How does a binder grip a surface that mixes exposed backbone, greasy side chains and charges of both signs? That is the problem posed by this site on the hypervirulence associated protein TUDOR domain-containing protein from Rhodospirillales. All structures and outcomes here are computed rather than measured, and real binding may differ.

Target: MAKKHVQVGQVFQPVGAAKGRAWRVTETVTLLGIPHARVVSTEDDGVSKTLSCSVLIDSDHYKLIASAPLDGVAA

Starting minibinder, 82 residues: SSEEYIVTIKEDENGNIKAKVENEEKGASGIITFLKNKKGKYLYYIEGFNDEKLLEKFVKIALKLIKKGVKASDETKILILN

Computed backbone of the complex, before any changes:
Amino acid sequence: MAKKHVQVGQVFQPVGAAKGRAWRVTETVTLLGIPHARVVSTEDDGVSKTLSCSVLIDSDHYKLIASAPLDGVAA
Amino acid sequence: SSEEYIVTIKEDENGNIKAKVENEEKGASGIITFLKNKKGKYLYYIEGFNDEKLLEKFVKIALKLIKKGVKASDETKILILN
């Protein structure tokens, strides 16, 4: 299976988490040469964290549950 | 120059290892959580920051802890060079 890239707008759910407990990618940033994603809780925008992207693409820990919005289809 | 961070590492009830990291001079604090992947390598995420410069320092701390071995500890001091 091809390795996925983390994109703004994607939503990830931790494996084993209750439904609705998910994280939306709001920003990607490279720190010390390592790609990271800033995410906010889908339940509470005031709750955020920063993960190395390798965490989000690790299917033992996170699963992609929503794709990034298409370019040209603006909200 | 260098910056001093106070680090305390504990394992939670789910087996995740959390490092509480503080720098009183900068008024910064946050938590680094370590996870293992299938290959046994440590991955991490960071809570408590919006400032990219501080976030970079916490990434440096996470990488140092991975090199040392991520294990529970009382308060220790980690110096980060500018």

The binder's fourth strand pairs with the target backbone at T50 and S52. Its helix covers a hydrophobic patch formed by target V29, L31, L32 and I34, while its third strand and the following loop meet target D60 and H61. Each variant is compared with its parent, the best design so far.

## Variant 1: Y45E

If we make Y45E, do we lose predicted affinity?

Result: No, we gain it, and this variant becomes the parent. On the fourth strand, tyrosine lies against target K49 and L51. Glutamate keeps those contacts and adds a salt bridge to K49 and a hydrogen bond to target Y62. These probably outweigh the contacts lost between binder E47 and target K49, and between binder F49 and target R38.

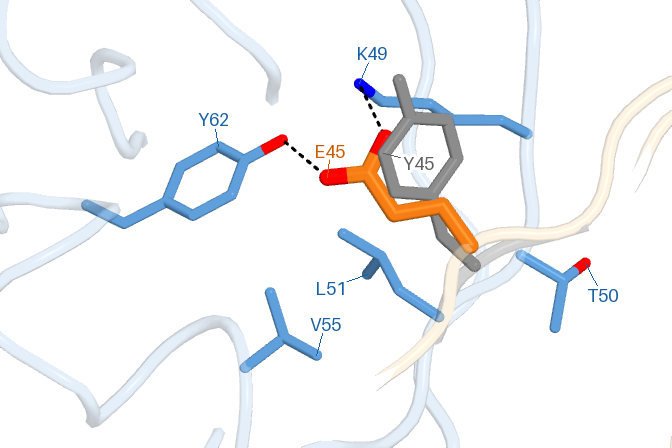
Y45E, with the old side chain gray, the new one orange, and target residues including K49, L51 and Y62 blue. Each close-up shows one of several predicted models, with close polar atoms joined by dashes; the description keeps to bonds found in a majority of the models.

## Variant 2: Y44E

True or false: with Y44E, the binder is predicted to bind less well than its parent.

Result: True, far less well. Tyrosine, also on the fourth strand, rests against target H36 and S52 and hydrogen-bonds to H36. Glutamate engages S52 but lets go of the histidine, which may explain the loss.

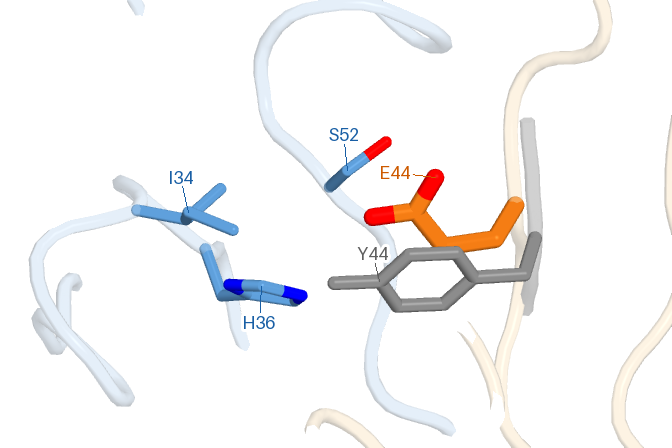
Y44E beside target I34, H36 and S52.

## Variant 3: Y44E/F49L/L63Q

Is the prediction for Y44E/F49L/L63Q better, worse or a tie?

Result: Better, and all three mutations carry forward. This time binder E44 hydrogen-bonds to target H36 while pairing with the S52 backbone. On the helix, Q63 touches target I34 as leucine does, and binder loop position 49 has no lasting contact before or after. Glutamate's effect at 44 seems to depend on its surroundings, and no single mutation can take the credit.

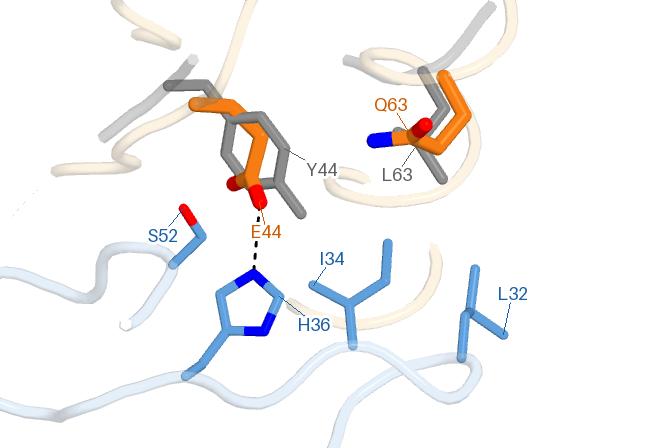
Y44E and L63Q near target L32, I34, H36 and S52.

## Variant 4: E45Y/L55I/V59A

Does E45Y/L55I/V59A cost us predicted affinity?

Result: Yes, it falls sharply, and the binder cannot be placed reliably. In the parent, E45 bonds to target K49 and Y62, while helix residue L55 meets target T50 and V59 meets target L31, L32 and H36. Removing the charge and reshaping this helix face could both hurt, but there are no dependable new contacts to judge by.

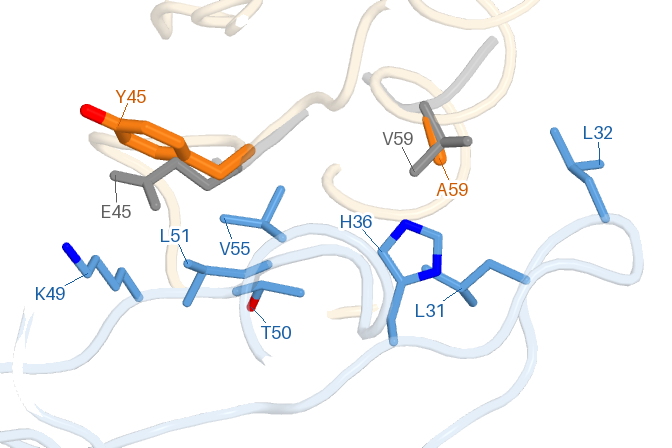
E45Y and V59A with target L31, L32, H36, K49 and L51.

## Variant 5: L35K/E45V/I46V

True or false: L35K/E45V/I46V weakens modelled binding.

Result: True, greatly. Binder V45 still touches target K49 and L51 but cannot make glutamate's salt bridge or its hydrogen bond to target Y62. On the third strand, K35 keeps leucine's contact with target H61 and loses V55. Binder V46 preserves the backbone bond to target T50, so the other mutations are the likelier causes.

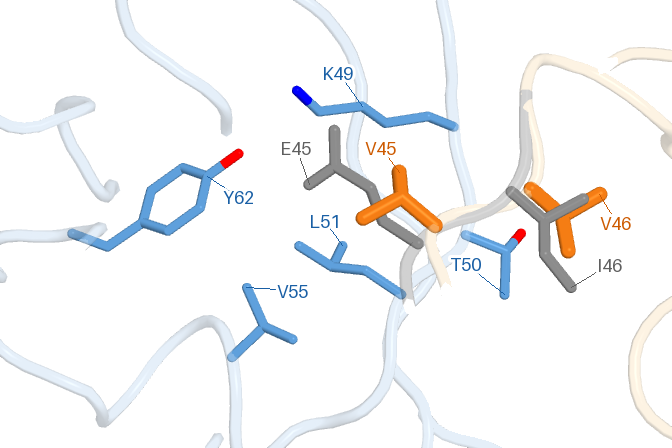
E45V and I46V beside target K49, T50, L51 and Y62.

## Variant 6: N37D/E44Y/E45Y

Which tag fits the prediction for N37D/E44Y/E45Y: better, worse or tie?

Result: Worse, by a wide margin. Binder Y45 gives up the polar bonds to target K49 and Y62, and Y44 keeps the bond to target H36 but loses backbone pairing with S52. Binder N37, which grazes target D58 and H61, becomes a negative charge close to D58. Any of these could contribute.

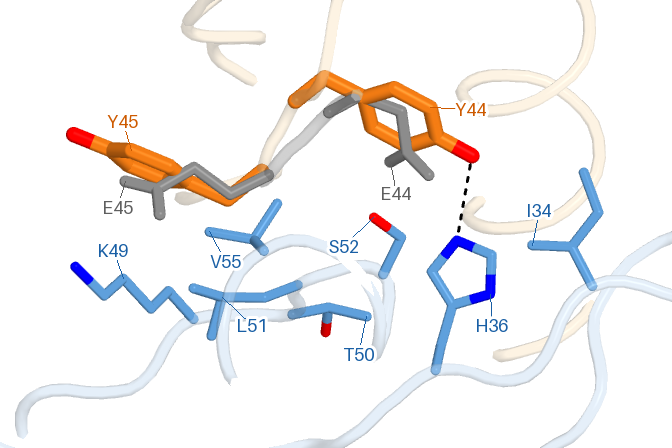
E44Y and E45Y near target H36, K49, L51 and S52.

## Variant 7: K38L/L55K/V59I

If we make K38L/L55K/V59I, should we expect to lose affinity?

Result: Yes, a great deal, and no trustworthy arrangement of the complex emerges. Leucine cannot replace the salt bridge from binder loop residue K38 to target D60. L55K puts a charge where leucine meets target T50, and V59I adds bulk at the hydrophobic patch. Each is a plausible cause.

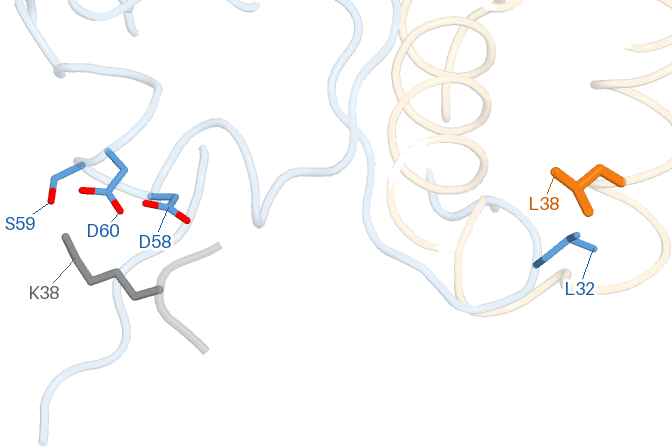
K38L, laid onto the parent's pose, near target D58, S59 and D60.

## Variant 8: N37D/K53S/K60E

True or false: with N37D/K53S/K60E, predicted binding falls short of the parent's.

Result: False; it improves, making this the new parent. Binder D37 only grazes target D58, and helix position 53 has no stable contact either way. Binder E60 lies against target L32 as lysine does, and E56 regains contact with L32. These small shifts do not clearly explain the gain, though a more negative binder may suit a site bearing R38 and K49.

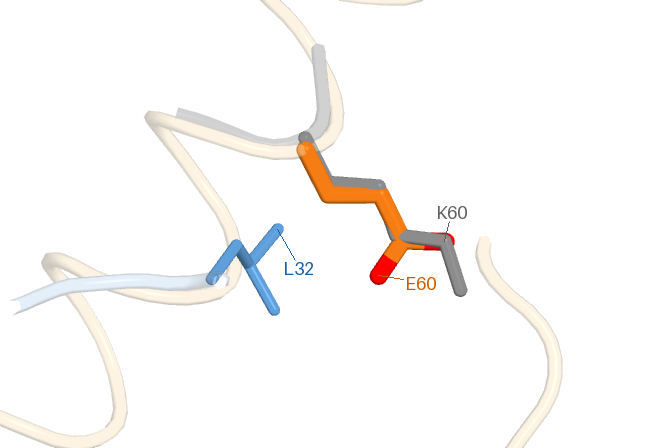
K60E beside target L32.

## Variant 9: E44M/E47D/E56L

Better, worse or tie: how does E44M/E47D/E56L fare in the prediction?

Result: Much worse. Binder M44 keeps the backbone pairing with target S52 but loses glutamate's hydrogen bond and contact with H36. Binder D47 touches target K49 more firmly than E47 does, and L56 retains the helix's contacts with target L31 and L32. Losing H36 is the likeliest cause, although the mutations are not separated.

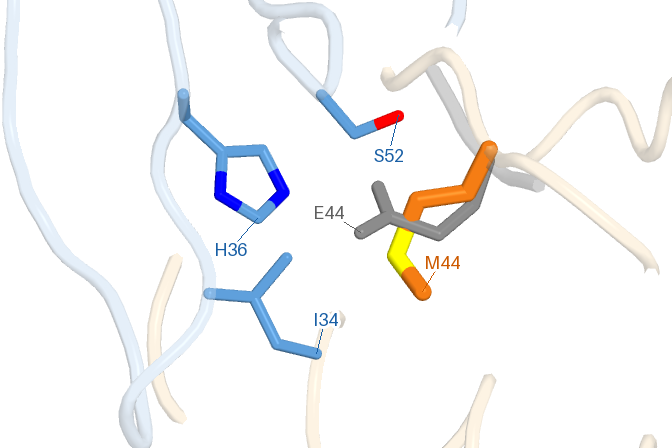
E44M near target I34, H36 and S52.

## Variant 10: E44Y

If we make E44Y alone, does computed affinity drop?

Result: No, it stays about the same, and the parent keeps E44. Tyrosine preserves both the hydrogen bond to target H36 and the backbone pairing with S52, while some contacts shift elsewhere. Such different side chains may serve equally here because both can engage the histidine.

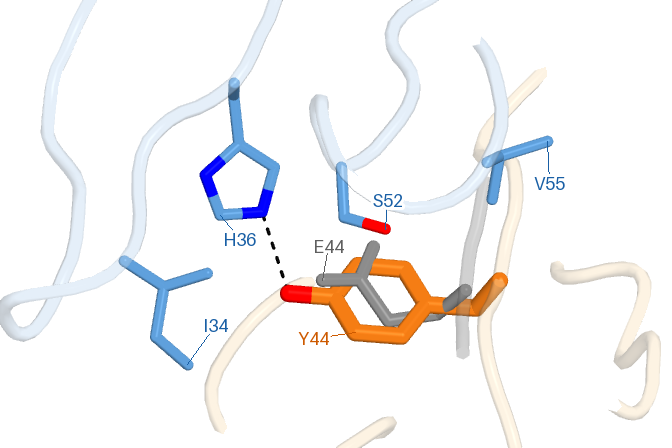
E44Y with target I34, H36, S52 and V55.

## Variant 11: L43V/L55I/V59L

True or false: L43V/L55I/V59L is expected to bind less well than the parent.

Result: True, and the loss is large. On the strand, V43 keeps leucine's contacts with target S54 and V55. On the helix, I55 loosens from target T50, L59 keeps target L32 but loses L31 and H36, and Q63 leaves target I34. All the new side chains are hydrophobic, which suggests that shape matters as well as greasiness.

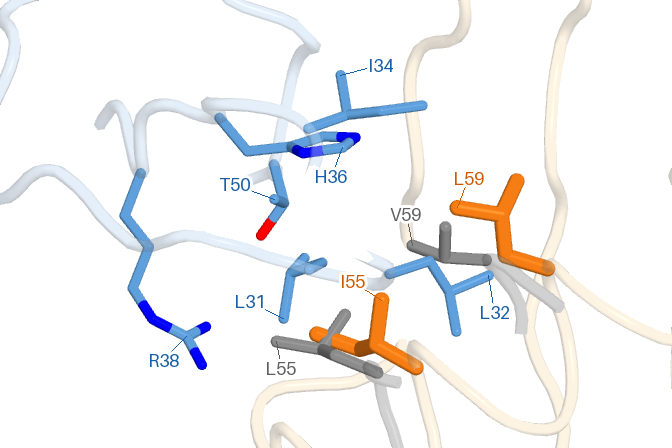
L55I and V59L among target L31, L32, H36 and T50.

## Variant 12: E45Y/E60K/L79F

How should we tag modelled binding for E45Y/E60K/L79F: better, worse or tie?

Result: Far worse. Binder Y45 again lacks glutamate's bonds to target K49 and Y62, and the salt bridge from binder K38 to target D60 also disappears. Binder K60 still touches target L32, while position 79, on the fifth strand, has no persistent contact before or after. The missing polar bonds offer a likely explanation.

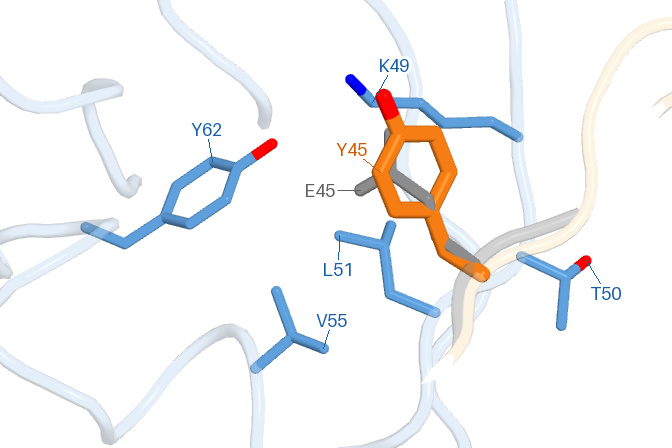
E45Y beside target K49, L51 and Y62.

## Variant 13: E56Q

Do we lose predicted affinity with E56Q?

Result: No, it is roughly kept, and the parent stays. Glutamate on the helix leans against target L31 and L32, whereas glutamine only brushes them. Neither the charge nor the closer contact appears essential here.

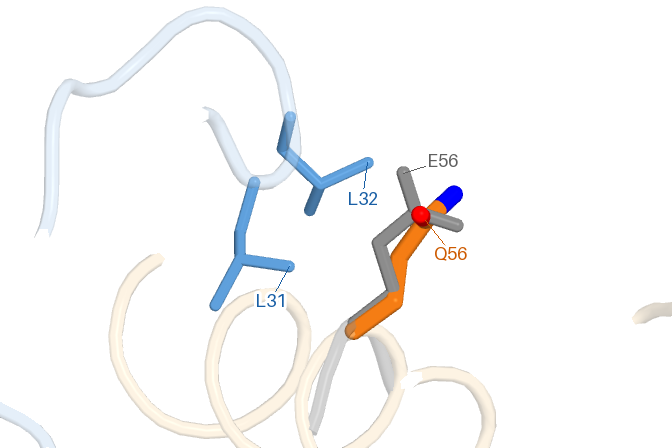
E56Q near target L31 and L32.

## Variant 14: E44Y/E45Y/Q63K

True or false: E44Y/E45Y/Q63K lowers computed affinity.

Result: True, steeply. Binder Y45 loses the bonds to target K49 and Y62, Y44 keeps its bond to target H36 but loses the S52 pairing, and K63 has only a faint hold on target I34. A new hydrogen bond from binder E56 to the target L32 backbone does not rescue the design. Since E44Y alone is tolerated, suspicion falls on the other mutations or the combination.

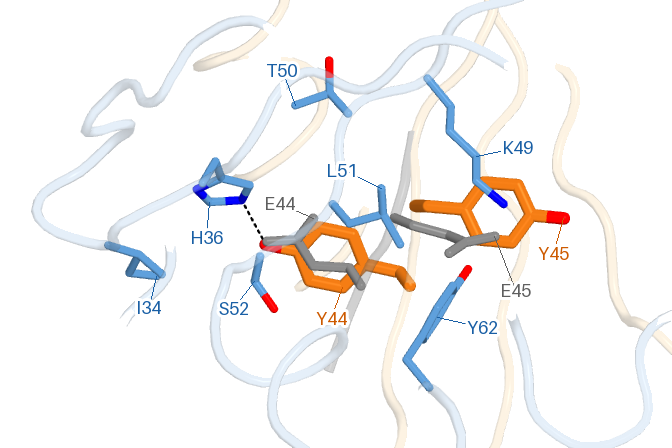
E44Y and E45Y with target H36, K49, S52 and Y62.

## Variant 15: E52P

Is E52P predicted to be better, worse or a tie?

Result: A tie, so it is not carried forward. Proline gives up glutamate's contacts with target V29 and L31, and binder N50 loses its hydrogen bonds to target R38 and S48. Binder L55 gains contact with L31, which may compensate. Proline is also often tolerated at the start of a helix, where this residue sits.

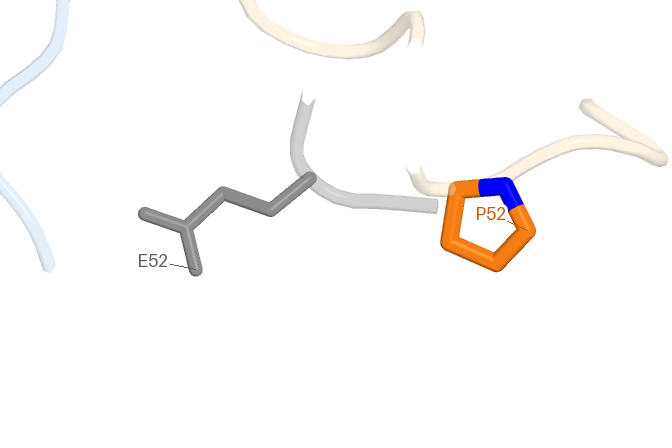
E52P, with the parent laid onto the variant's pose and no target residue close enough to draw.

## Variant 16: E44K

If we make E44K, does modelled affinity suffer?

Result: Yes, severely. Lysine retains the backbone pairing with target S52 but loses the hydrogen bond and contact with H36. Binder L35 and Q63 also slip off target V55 and I34. Unlike glutamate or tyrosine, a charged lysine side chain cannot accept a hydrogen bond, which may make it a poor partner for this histidine.

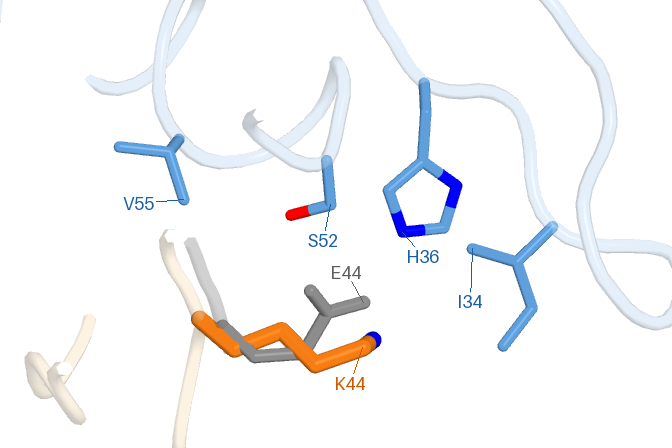
E44K beside target I34, H36, S52 and V55.

## Variant 17: K38Y

True or false: with K38Y, the binder is predicted to hold the target less tightly.

Result: True, much less tightly. Lysine reaches from its loop to form a salt bridge with target D60, whereas tyrosine finds no lasting partner. Binder N50 loses its hydrogen bonds too, and E52 gains a salt bridge to target R38. Because E52P sheds the same N50 bonds without clear cost, the D60 pairing is probably the important loss.

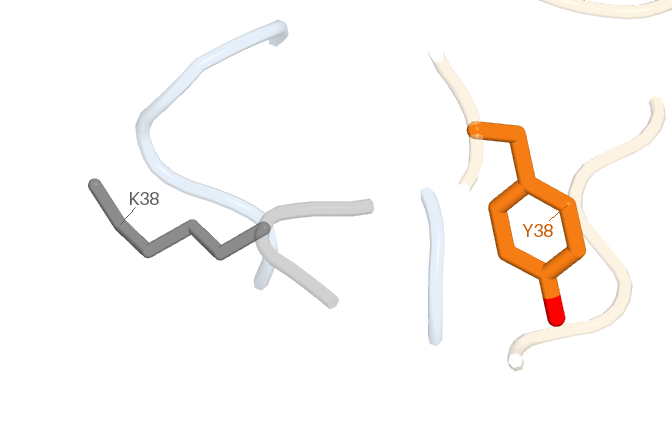
K38Y, with the parent laid onto the variant's pose and no target residue near enough to show.

## Variant 18: K38T/L43S/E45R

Better, worse or tie: what is predicted for K38T/L43S/E45R?

Result: Far worse, with no reliable placement on the target. K38T removes the charge that pairs with target D60, and L43S shrinks the side chain covering target S54 and V55. E45R puts a positive charge where glutamate pairs with target K49. All could hurt, but their shares are unknown.

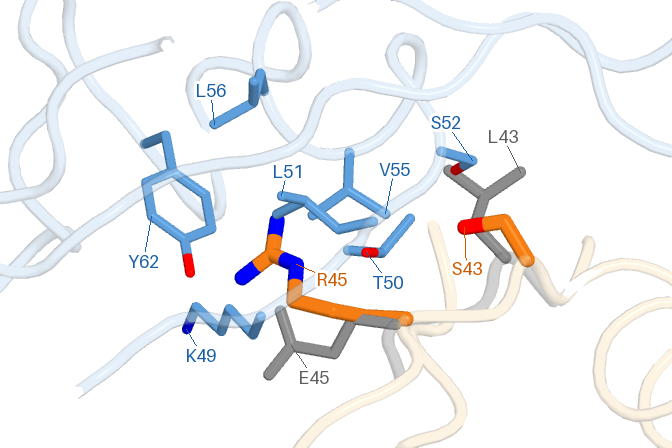
L43S and E45R, laid onto the parent's pose, near target K49, L51, V55 and Y62.

## What does this target want from a binder?

The best design is variant 8, which is predicted to bind far better than the start. It carries N37D/Y44E/Y45E/F49L/K53S/K60E/L63Q.

Its sequence: SSEEYIVTIKEDENGNIKAKVENEEKGASGIITFLKDKKGKYLEEIEGLNDESLLEKFVEIAQKLIKKGVKASDETKILILN

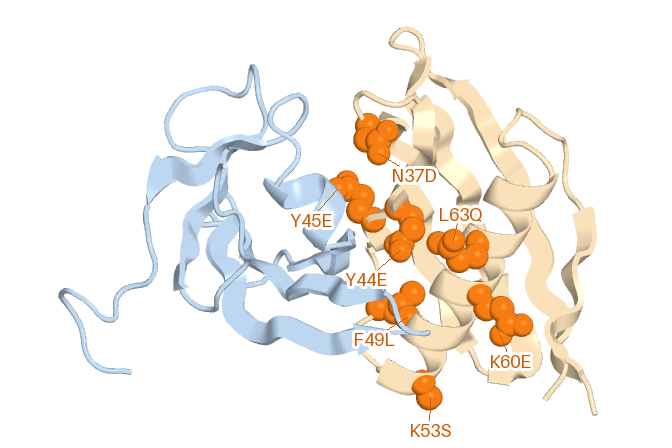
The whole final complex, with the target pale blue, the binder pale orange and side chains that differ from the start as orange spheres.

The predictions favor a binder strand paired through positions 44 and 46 with the target backbone at S52 and T50, supported by complementary charges. The clearest preferences are glutamate at binder 45, facing target K49 and Y62, and lysine at binder 38, facing target D60. Binder 44 appears to need a side chain that hydrogen-bonds to target H36. Tyrosine can do this, as can glutamate in suitable surroundings.

They also favor keeping binder L35 and L43 against target V55, L55 against target T50, and the compact V59 against target L31, L32 and H36, although that evidence comes from combined mutations. Binder 52 and 56 are more forgiving, accepting proline and glutamine respectively. The changes to avoid are removing the charge at binder 38 or 45, losing the bond to the histidine, and reshaping the helix's hydrophobic face, even with substitutions that look conservative.